Student: A tyrosine sits among acidic residues on the surface of this ferredoxin from Pteridaceae. What does a binder need there?

The target: MATLAINSIALKPMCEKNVCSFTSPGTCAAQQLSFTTSGLILGPRRSVITNASYTVKLLMPGGEEQTFEALDDEYILDTAEERGLELPSSCRSGACSACCAKLLEGEVDQSDGSFLTDAQIKDGYVLTCVAYPLTNVVLKTHLGDEVK

The starting minibinder: GEEEREELIKEIEEIIKKLRELIKNYKSEEEAERLQREIYKLIDRAEDYRDELKIRRAVKNLRKVVEKYEPEDYFRILMLLERLLKALKKLN

The two are predicted to dock like this:
């Protein structure tokens, strides 16, 4: 229980990498443009990788609705939690139904998951802990008990 | 090269084995920390293949979860390693 994960200063991998946002509009925009220009000389191979961003709308029990942007390389559950939303979860590895939702609009990639049957996937069920958005989506959440 | 990719595949398989053992049999904090460092090293090597979307996704998500490295996330780390392994094996 006493999980002293070594926080060898979580600053190392991320803080300095936010320089892009520091030099903000000029540099972030220039950074994308500069990749093209710099690529001529230093060869910043494959450094121009941009991820699509989609709107995720969650319909939660009690009629509550929440909307946020999610990147196509981040799981929907993770993005929701980063926004401060509290959604049901357990295994976080696609092997249980705790995070299950139902896709009302849009498409997701949940190929990392293993719990849902093909029939359940065709019925629109989604495991948000292993689902990436492929379009703007609308999800009805808190449906873990429907897919046991 | 292909030889480097095969070596990385073998190391990922070894780390998956070690992580499964860590999950089954509680081990020392030192062993868990050693495995965390091994996972960081394989993530760095996997960055060479990030043009492949599935590899890029697995690498990004692995960095996030391994940075925290909480025992409740060990199954998530295992799943991500398996997805990374599968993606590396499918490259031609």
């Amino acid at each position: 229980m006493a999980t002293l994960a070594i926080n060898s200063i979580a600053l190392k991998p991320m803080c300095e990498k936010n320089v892009c946002s520091f030099t903000s509009p000029g540099t972030c925009a220039a950074q994308q443009l500069s990749f093209t220009t710099s690529g001529l000389i230093l060869g910043p191979r494959r450094s121009v990788i941009t991820n699509a961003s989609y709107t995720v709308k969650l319909l939660m029990p009690g009629g509550e609705e929440q909307t946020f942007e999610a990147l196509d390389d981040e799981y929907i559950l993770d993005t929701a939690e980063e926004r401060g939303l509290e959604l049901p979860s357990s295994c976080r590895s696609g092997a249980c139904s705790a995070c299950c939702a139902k896709l009302l609009e849009g498409e997701v990639d949940q190929s990392d998951g293993s719990f849902l049957t093909d029939a359940q996937i065709k019925d629109g069920y989604v495991l948000t802990c292993v689902a990436y958005p492929l379009t703007n989506v609308v999800l009805k959440t808190h449906l873990g008990d429907e897919v046991k | 090269g292909e030889e480097e990719r095969e070596e990385l595949i073998k190391e990922i398989e070894e780390i998956i084995k070690k992580l499964r053992e860590l999950i089954k049999n509680y081990k020392s904090e030192e062993e868990a920390e050693r495995l965390q460092r091994e996972i960081y090293k394989l993530i760095d090597r996997a960055e060479d293949y990030r043009d492949e979307l599935k590899i890029r996704r697995a690498v990004k998500n692995l960095r996030k979860v391994v940075e925290k490295y909480e025992p409740e996330d060990y199954f998530r780390i295992l799943m991500l390693l398996e997805r990374l392994l599968k993606a590396l094996k499918k490259l031609n």

Tutor: Its third and fourth helices face the target's Tyr75, with arginines and lysines reaching the surrounding carboxylates. All structures and binding changes here are computed predictions, not measurements.

Student: In the binder, what are histidine in place of Arg50, phenylalanine in place of Tyr69 and alanine in place of Phe75 likely to do to binding?

Tutor: Likely nothing. Loop residue Arg50 hydrogen-bonds to the backbone of the target's Arg46 and rests on Ile49, which histidine only grazes. The other two positions have little or no contact either way. The starting design remains the running best.

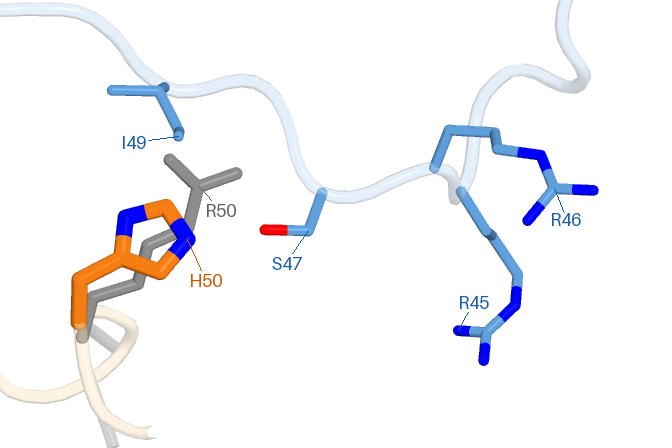
Histidine (orange) in place of Arg50 (gray), with the target's Arg46 and Ile49 among the residues in blue. In every panel, a dashed line is a polar contact in that particular model; the discussion ignores those that don't recur across predictions.

Student: With alanine in place of Asp51, is the binder predicted to bind more or less avidly?

Tutor: Apparently neither. This loop aspartate only brushes the target's Arg45 and Ile49, and alanine still brushes Ile49. The binder's Arg76 loses a hydrogen bond to the backbone of the target's Cys129, seemingly at little cost.

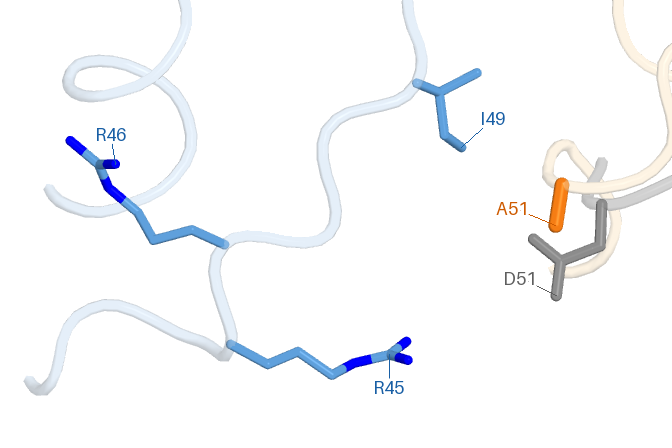
Alanine in place of Asp51, with the target's Arg45, Arg46 and Ile49.

Student: Identify the impact of tryptophan in place of Gln36 and histidine in place of Lys64.

Tutor: Predicted binding strength is unaffected. Position 36 makes no steady contact. On the third helix, Lys64's salt bridge to the target's Glu82 gives way to a faint touch on Asp78, so that bridge looks dispensable here.

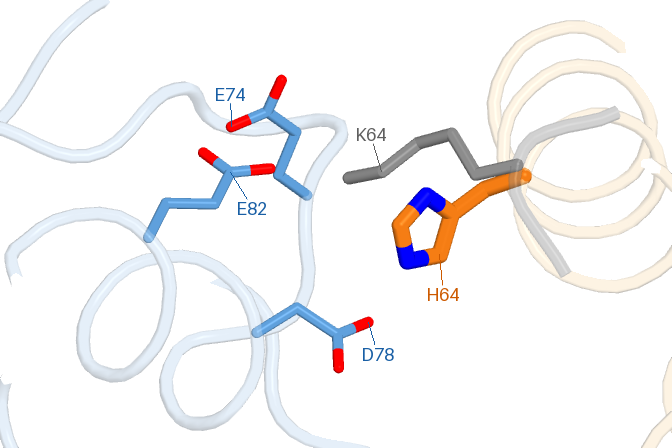
Histidine in place of Lys64, with the target's Glu74, Asp78 and Glu82.

Student: With threonine in place of Arg50, would the complex be more or less stable?

Tutor: Far less stable, in the prediction. Threonine keeps no steady contact, the binder shifts, and its Arg76 and Leu80 come off the target's Tyr75, though new polar contacts form. Since the histidine candidate holds up, arginine itself seems optional; perhaps threonine's short, branched side chain suits this loop poorly.

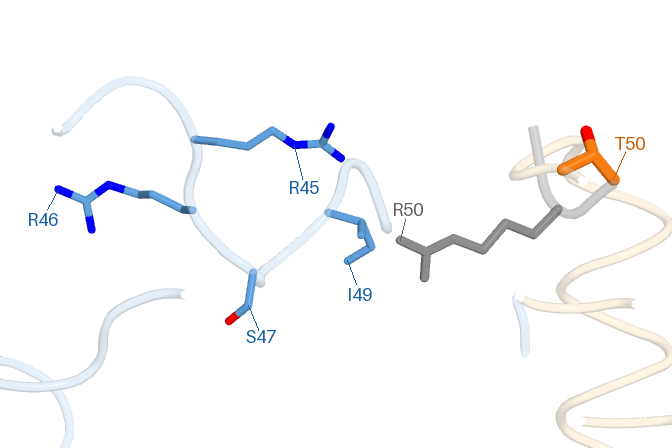
Threonine in place of Arg50, with the target's Arg46, Ser47 and Ile49.

Student: Does aspartate in place of Asn61 leave binding unchanged?

Tutor: No, predicted binding drops sharply, and the binder has no reliable placement. Asn61, on the third helix, lies against the target's Tyr75 and hydrogen-bonds to Tyr132. Aspartate is similar in size, but it cannot donate a side-chain hydrogen bond and brings negative charge to an acidic surface. Either could explain the loss.

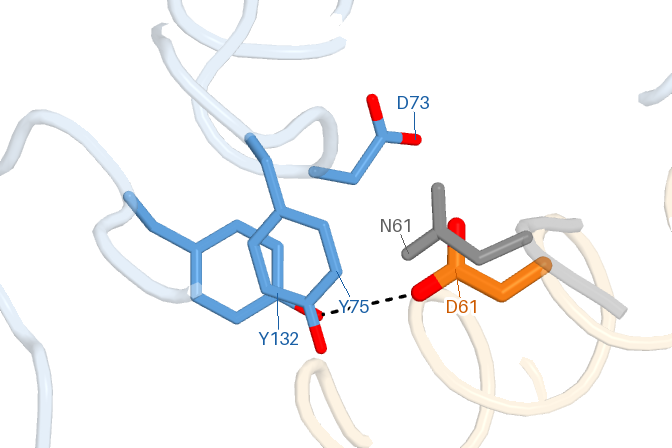
Aspartate in place of Asn61, with the target's Asp73, Tyr75 and Tyr132.

Student: Suppose lysine were introduced in place of Glu33. What would happen?

Tutor: Probably little change at all. Neither residue at this second-helix position steadily touches the target, so the charge reversal finds no partner.

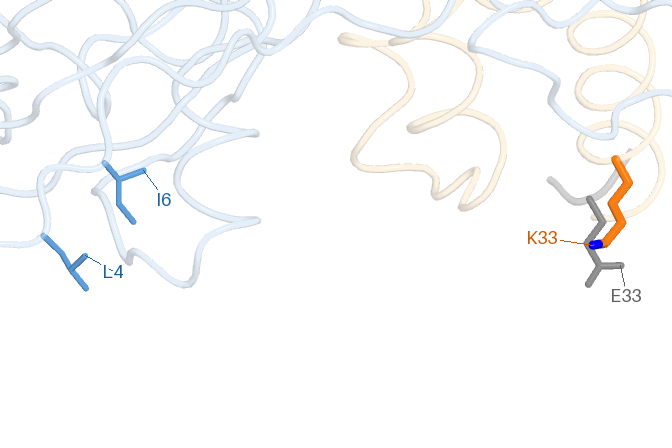
Lysine in place of Glu33, with the target's Leu4 and Ile6.

Student: What are leucine in place of Lys54 and phenylalanine in place of Asn61 likely to do?

Tutor: Likely diminish binding greatly, leaving no trustworthy arrangement. Lys54, on the third helix, hydrogen-bonds to the target's Ser111, as Asn61 does to Tyr132. Neither hydrophobic replacement can do that, and the ring may crowd the tyrosines, but the two effects can't be separated.

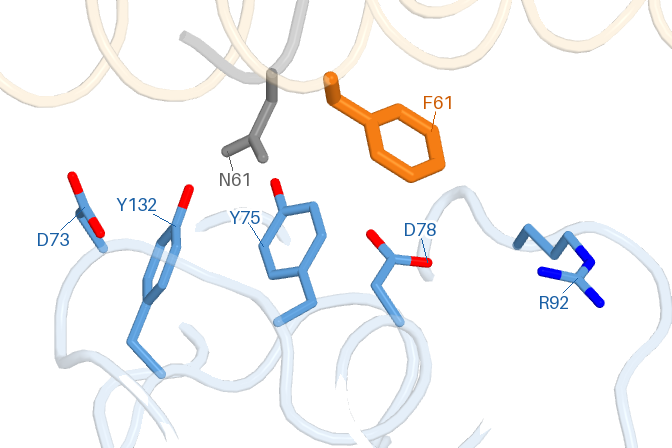
Phenylalanine in place of Asn61, with the target's Asp73, Tyr75 and Tyr132.

Student: With aspartate in place of Asn61, asparagine in place of Glu70 and phenylalanine in place of Leu80, is predicted binding more or less avid?

Tutor: Much less, it seems, with no dependable docking. Loop residue Glu70 has no steady contact, while Leu80, on the fourth helix, leans on the target's Tyr75. The aspartate has this effect alone, so we learn little about its companions.

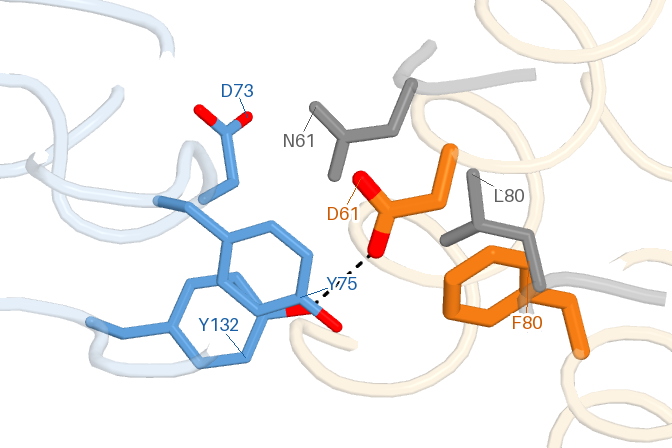
Aspartate in place of Asn61 and phenylalanine in place of Leu80, with the target's Tyr75 and Tyr132.

Student: Identify the impact of proline in place of Asp51.

Tutor: Predicted binding strength decreases. Proline sits more firmly on the target's Ile49, but the binder shifts. Despite new polar contacts elsewhere, its Arg76 loses the target's Tyr75, Asp78 and Cys129. Alanine is tolerated here, so proline's rigid backbone is a plausible cause.

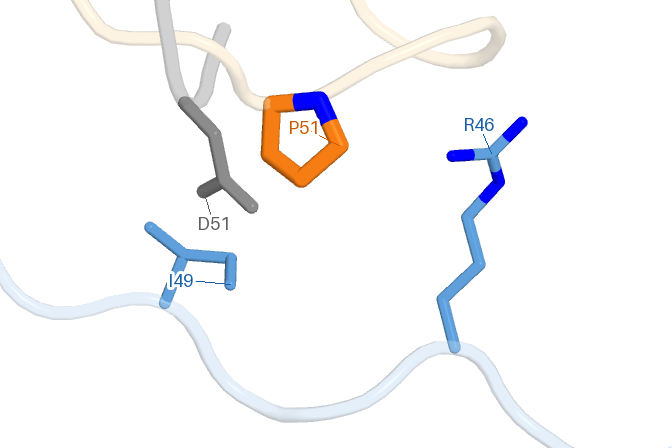
Proline in place of Asp51, with the target's Arg46 and Ile49 and the old binder laid onto the new pose.

Student: Would methionine in place of Arg56 and phenylalanine in place of Leu80 make the complex more or less stable?

Tutor: Far less stable, by prediction, with no convincing fit. Arg56, on the third helix, lies against the target's Ile49, and Leu80 against Tyr75. Losing a positive charge or adding bulk could each be responsible.

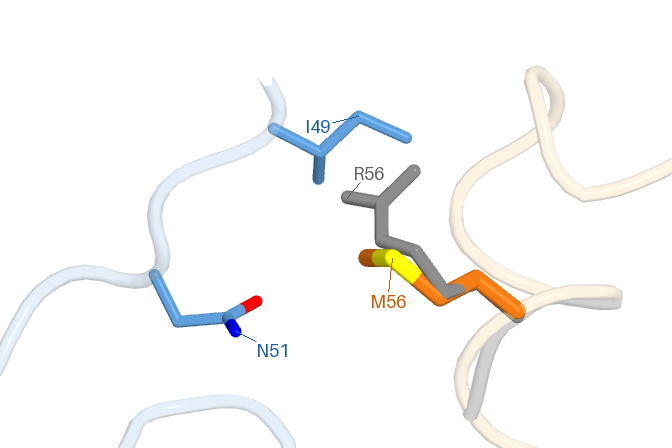
Methionine in place of Arg56, laid onto the earlier design's pose, with the target's Ile49 and Asn51.

Student: Do phenylalanine in place of Arg56 and lysine in place of Arg76 leave binding unchanged?

Tutor: No, computed binding falls steeply, and the placement becomes uncertain. Arg76, on the fourth helix, touches the target's Tyr75, pairs with Asp78 and hydrogen-bonds to the backbones of Arg92 and Cys129. Lysine keeps the charge but offers fewer hydrogen bonds. Still, replacing Arg56, with its Ile49 contact, could matter as much.

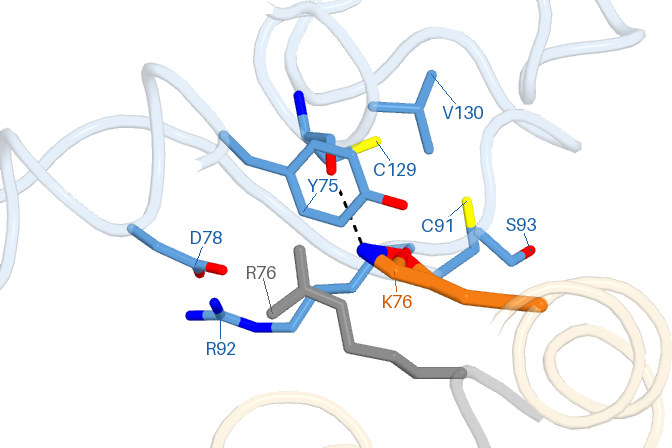
Lysine in place of Arg76, with the target's Tyr75, Asp78, Arg92 and Cys129.

Student: Suppose glutamine were introduced in place of Leu80. What then?

Tutor: Binding would likely improve. Where leucine only rests on the target's Tyr75, glutamine hydrogen-bonds to it. The binder shifts, and its Asn61 also bonds to Tyr75, Arg50 to the backbone of the target's Ser47, and Arg56 pairs with the target's Asp73. The binder's Arg76 gives up several contacts, but satisfying the tyrosine's hydroxyl may outweigh that. This becomes the running best.

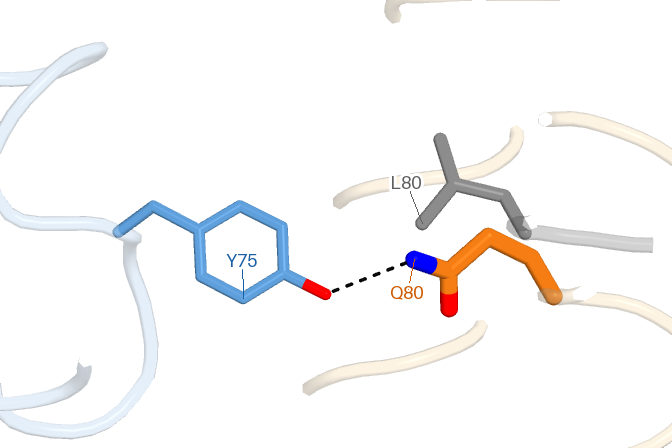
Glutamine in place of Leu80, with the target's Tyr75.

Student: What are leucine in place of Val65 and isoleucine in place of the binder's Glu82 likely to do?

Tutor: Likely enhance binding. Neither position, on the third and fourth helices, steadily touches the target before or after, but the binder's Arg76 regains its hydrogen bond to the backbone of the target's Arg92. The helices may settle differently, though neither mutation can be credited alone. Both join the running best.

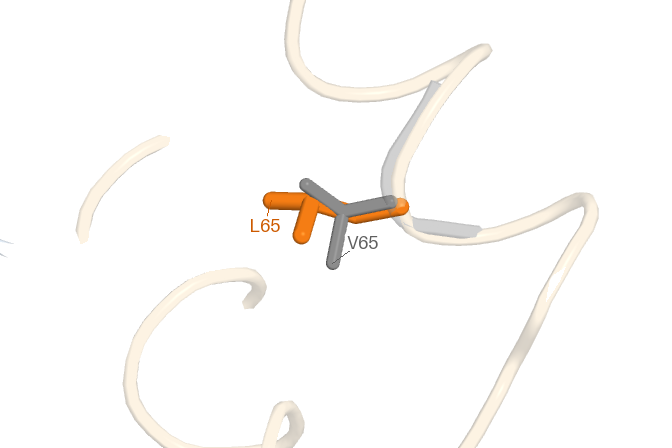
Leucine in place of Val65, with no target residue close enough to draw.

Student: With valine in place of Leu42, is binding expected to be more or less avid?

Tutor: Far less, it seems, and no reliable pose emerges. Leu42, on the second helix, has no steady target contact, so the interface doesn't explain this. Valine is smaller and less suited to helices, and may disturb the fold.

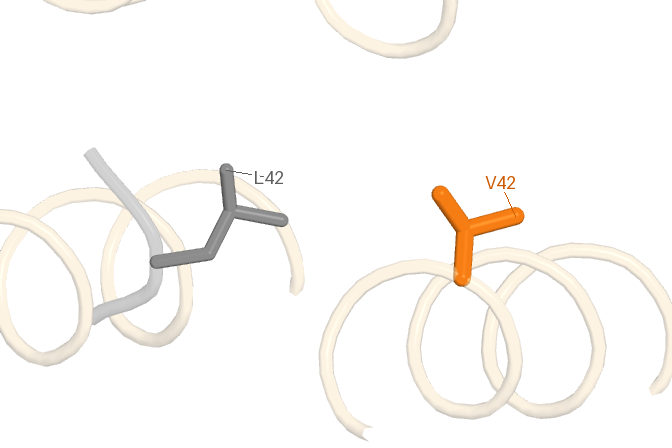
Valine in place of Leu42, laid onto the earlier design's pose, with no target residue close enough to draw.

Student: Identify the impact of glutamate in place of each of Asp44, Asp51 and Lys90.

Tutor: Predicted binding strength increases. Helical positions 44 and 90 stay out of contact. Position 51 trades packing on the target's Val48 for light touches on Ser47 and Ile49, and the binder's Arg56 loses its bridge to the target's Asp73. The contacts don't account for the gain. All three enter the running best.

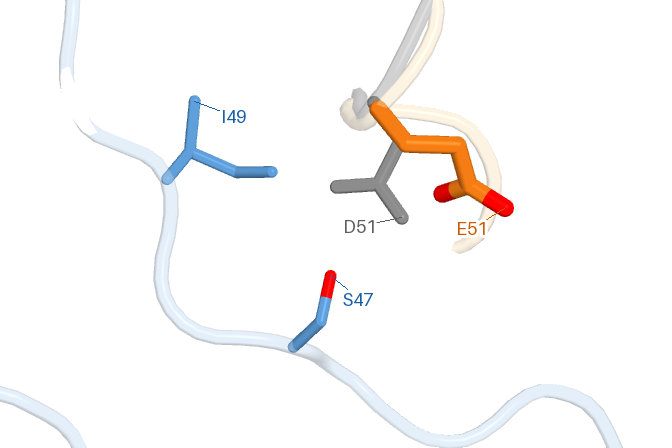
Glutamate in place of Asp51, with the target's Ser47 and Ile49 and the old binder laid onto the new pose.

Student: With glutamine in place of Arg50, isoleucine in place of Arg57 and glutamine in place of Lys64, would the complex be more or less stable?

Tutor: Much less stable, as modelled, with no credible docking. Arg57, on the third helix, bonds to the backbone of the target's Asp72, lies against Asp73 and Tyr132, and pairs with Asp109. The binder's Lys64 now bridges the target's Glu74, Asp78 and Glu82, while Arg50 holds the loop around Ser47. Removing so much positive charge probably hurts, though no single mutation is isolated.

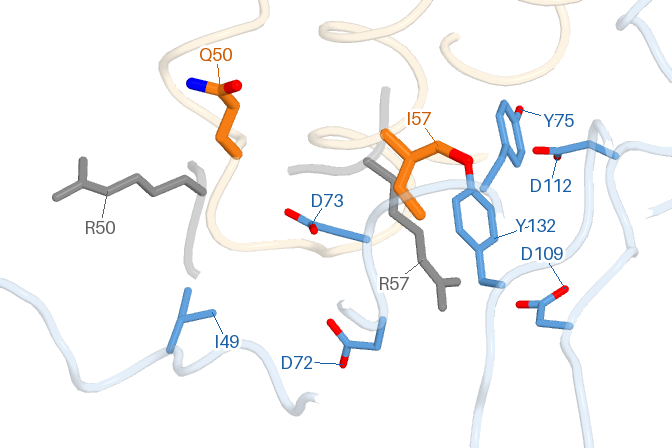
Isoleucine in place of Arg57 and glutamine in place of Arg50, with the target's Ile49, Asp72, Asp109 and Tyr132.

Student: Do isoleucine in place of Leu53 and threonine in place of Gln80 leave binding unchanged?

Tutor: No, predicted binding goes down. Leu53, on the third helix, nestles against the target's Asp72 and Asp73, which isoleucine only skims. Threonine loses the hydrogen bond to the target's Tyr75, presumably being too short. Either loss may contribute.

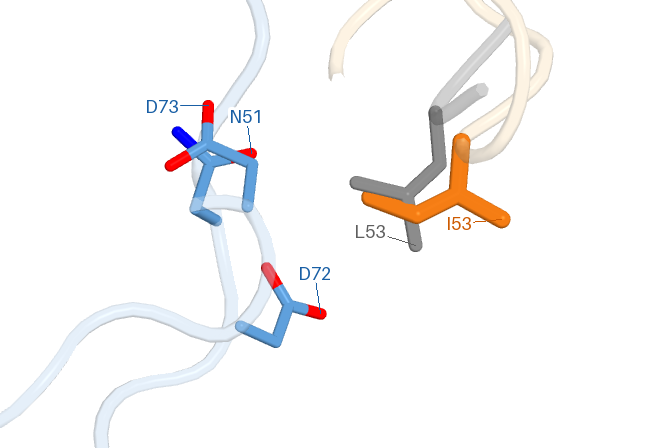
Isoleucine in place of Leu53, with the target's Asn51, Asp72 and Asp73.

Student: Suppose arginine were introduced in place of Lys41?

Tutor: Probably little change in binding. The charge is preserved, and this second-helix position has no steady contact either way.

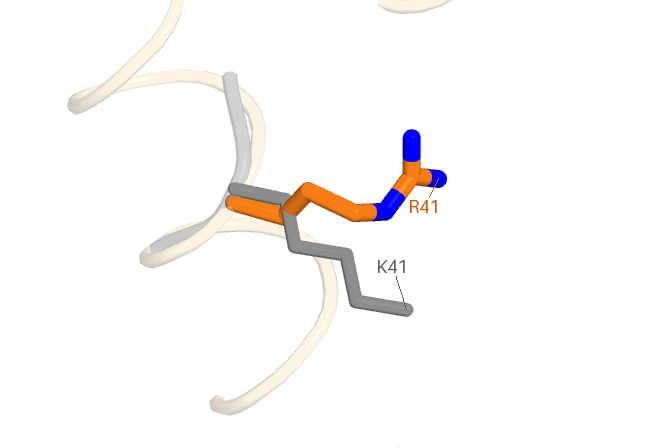
Arginine in place of Lys41, with no target residue close enough to draw.

Student: What's glutamate in place of Lys27 likely to do?

Tutor: Likely nothing. The charge reverses, but neither side chain reaches the target from this loop.

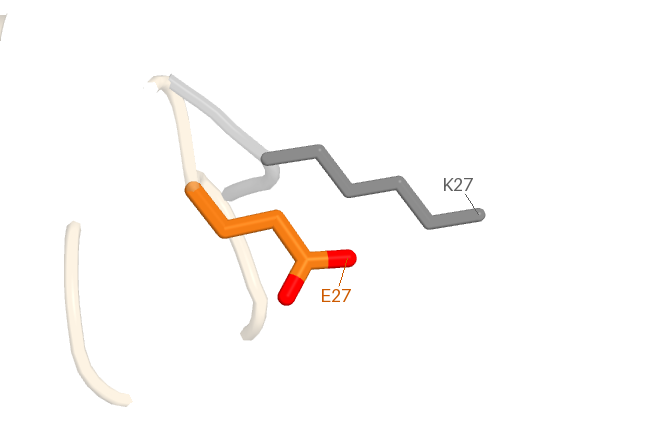
Glutamate in place of Lys27, with the old binder laid onto the new pose and no target residue close enough to draw.

Student: Which design comes out best overall?

Tutor: The one carrying Glu44, Glu51, Leu65, Gln80, Ile82 and Glu90. Its modelled interface is confident, and it is predicted to bind far better than the start.

Its sequence: GEEEREELIKEIEEIIKKLRELIKNYKSEEEAERLQREIYKLIERAEDYREELKIRRAVKNLRKLVEKYEPEDYFRILMQLIRLLKALKELN

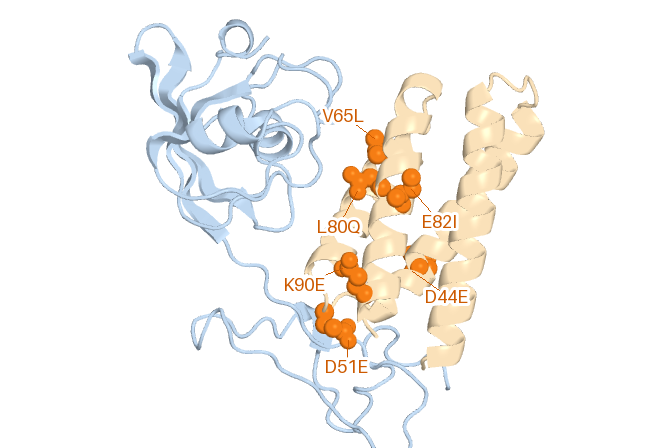
The final complex, with the target pale blue, the binder pale orange and side chains that differ from the start as orange spheres.

Student: So what does this target want from a binder?

Tutor: The predictions favor neutral amides at its tyrosines: the binder's Asn61 bonding to Tyr75 and Tyr132, and Gln80 to Tyr75. Around them they favor long, positive side chains, with Arg57 meeting the target's Asp109, Lys60 its Asp73 and Glu74, Lys64 its Glu74, Asp78 and Glu82, and Arg83 its Asp112. The binder's Arg50 and Arg76 hydrogen-bond to target backbone, while Leu53 and Arg56 add packing, though many of these roles are never tested singly.

They disfavor aspartate at binder position 61, threonine at 50, proline at 51 and valine at 42, even though that last position lies outside the interface. Less certainly, because the mutations come in groups, they also disfavor phenylalanine at 61 or 80 and hydrophobic replacements for Arg56 or Arg57.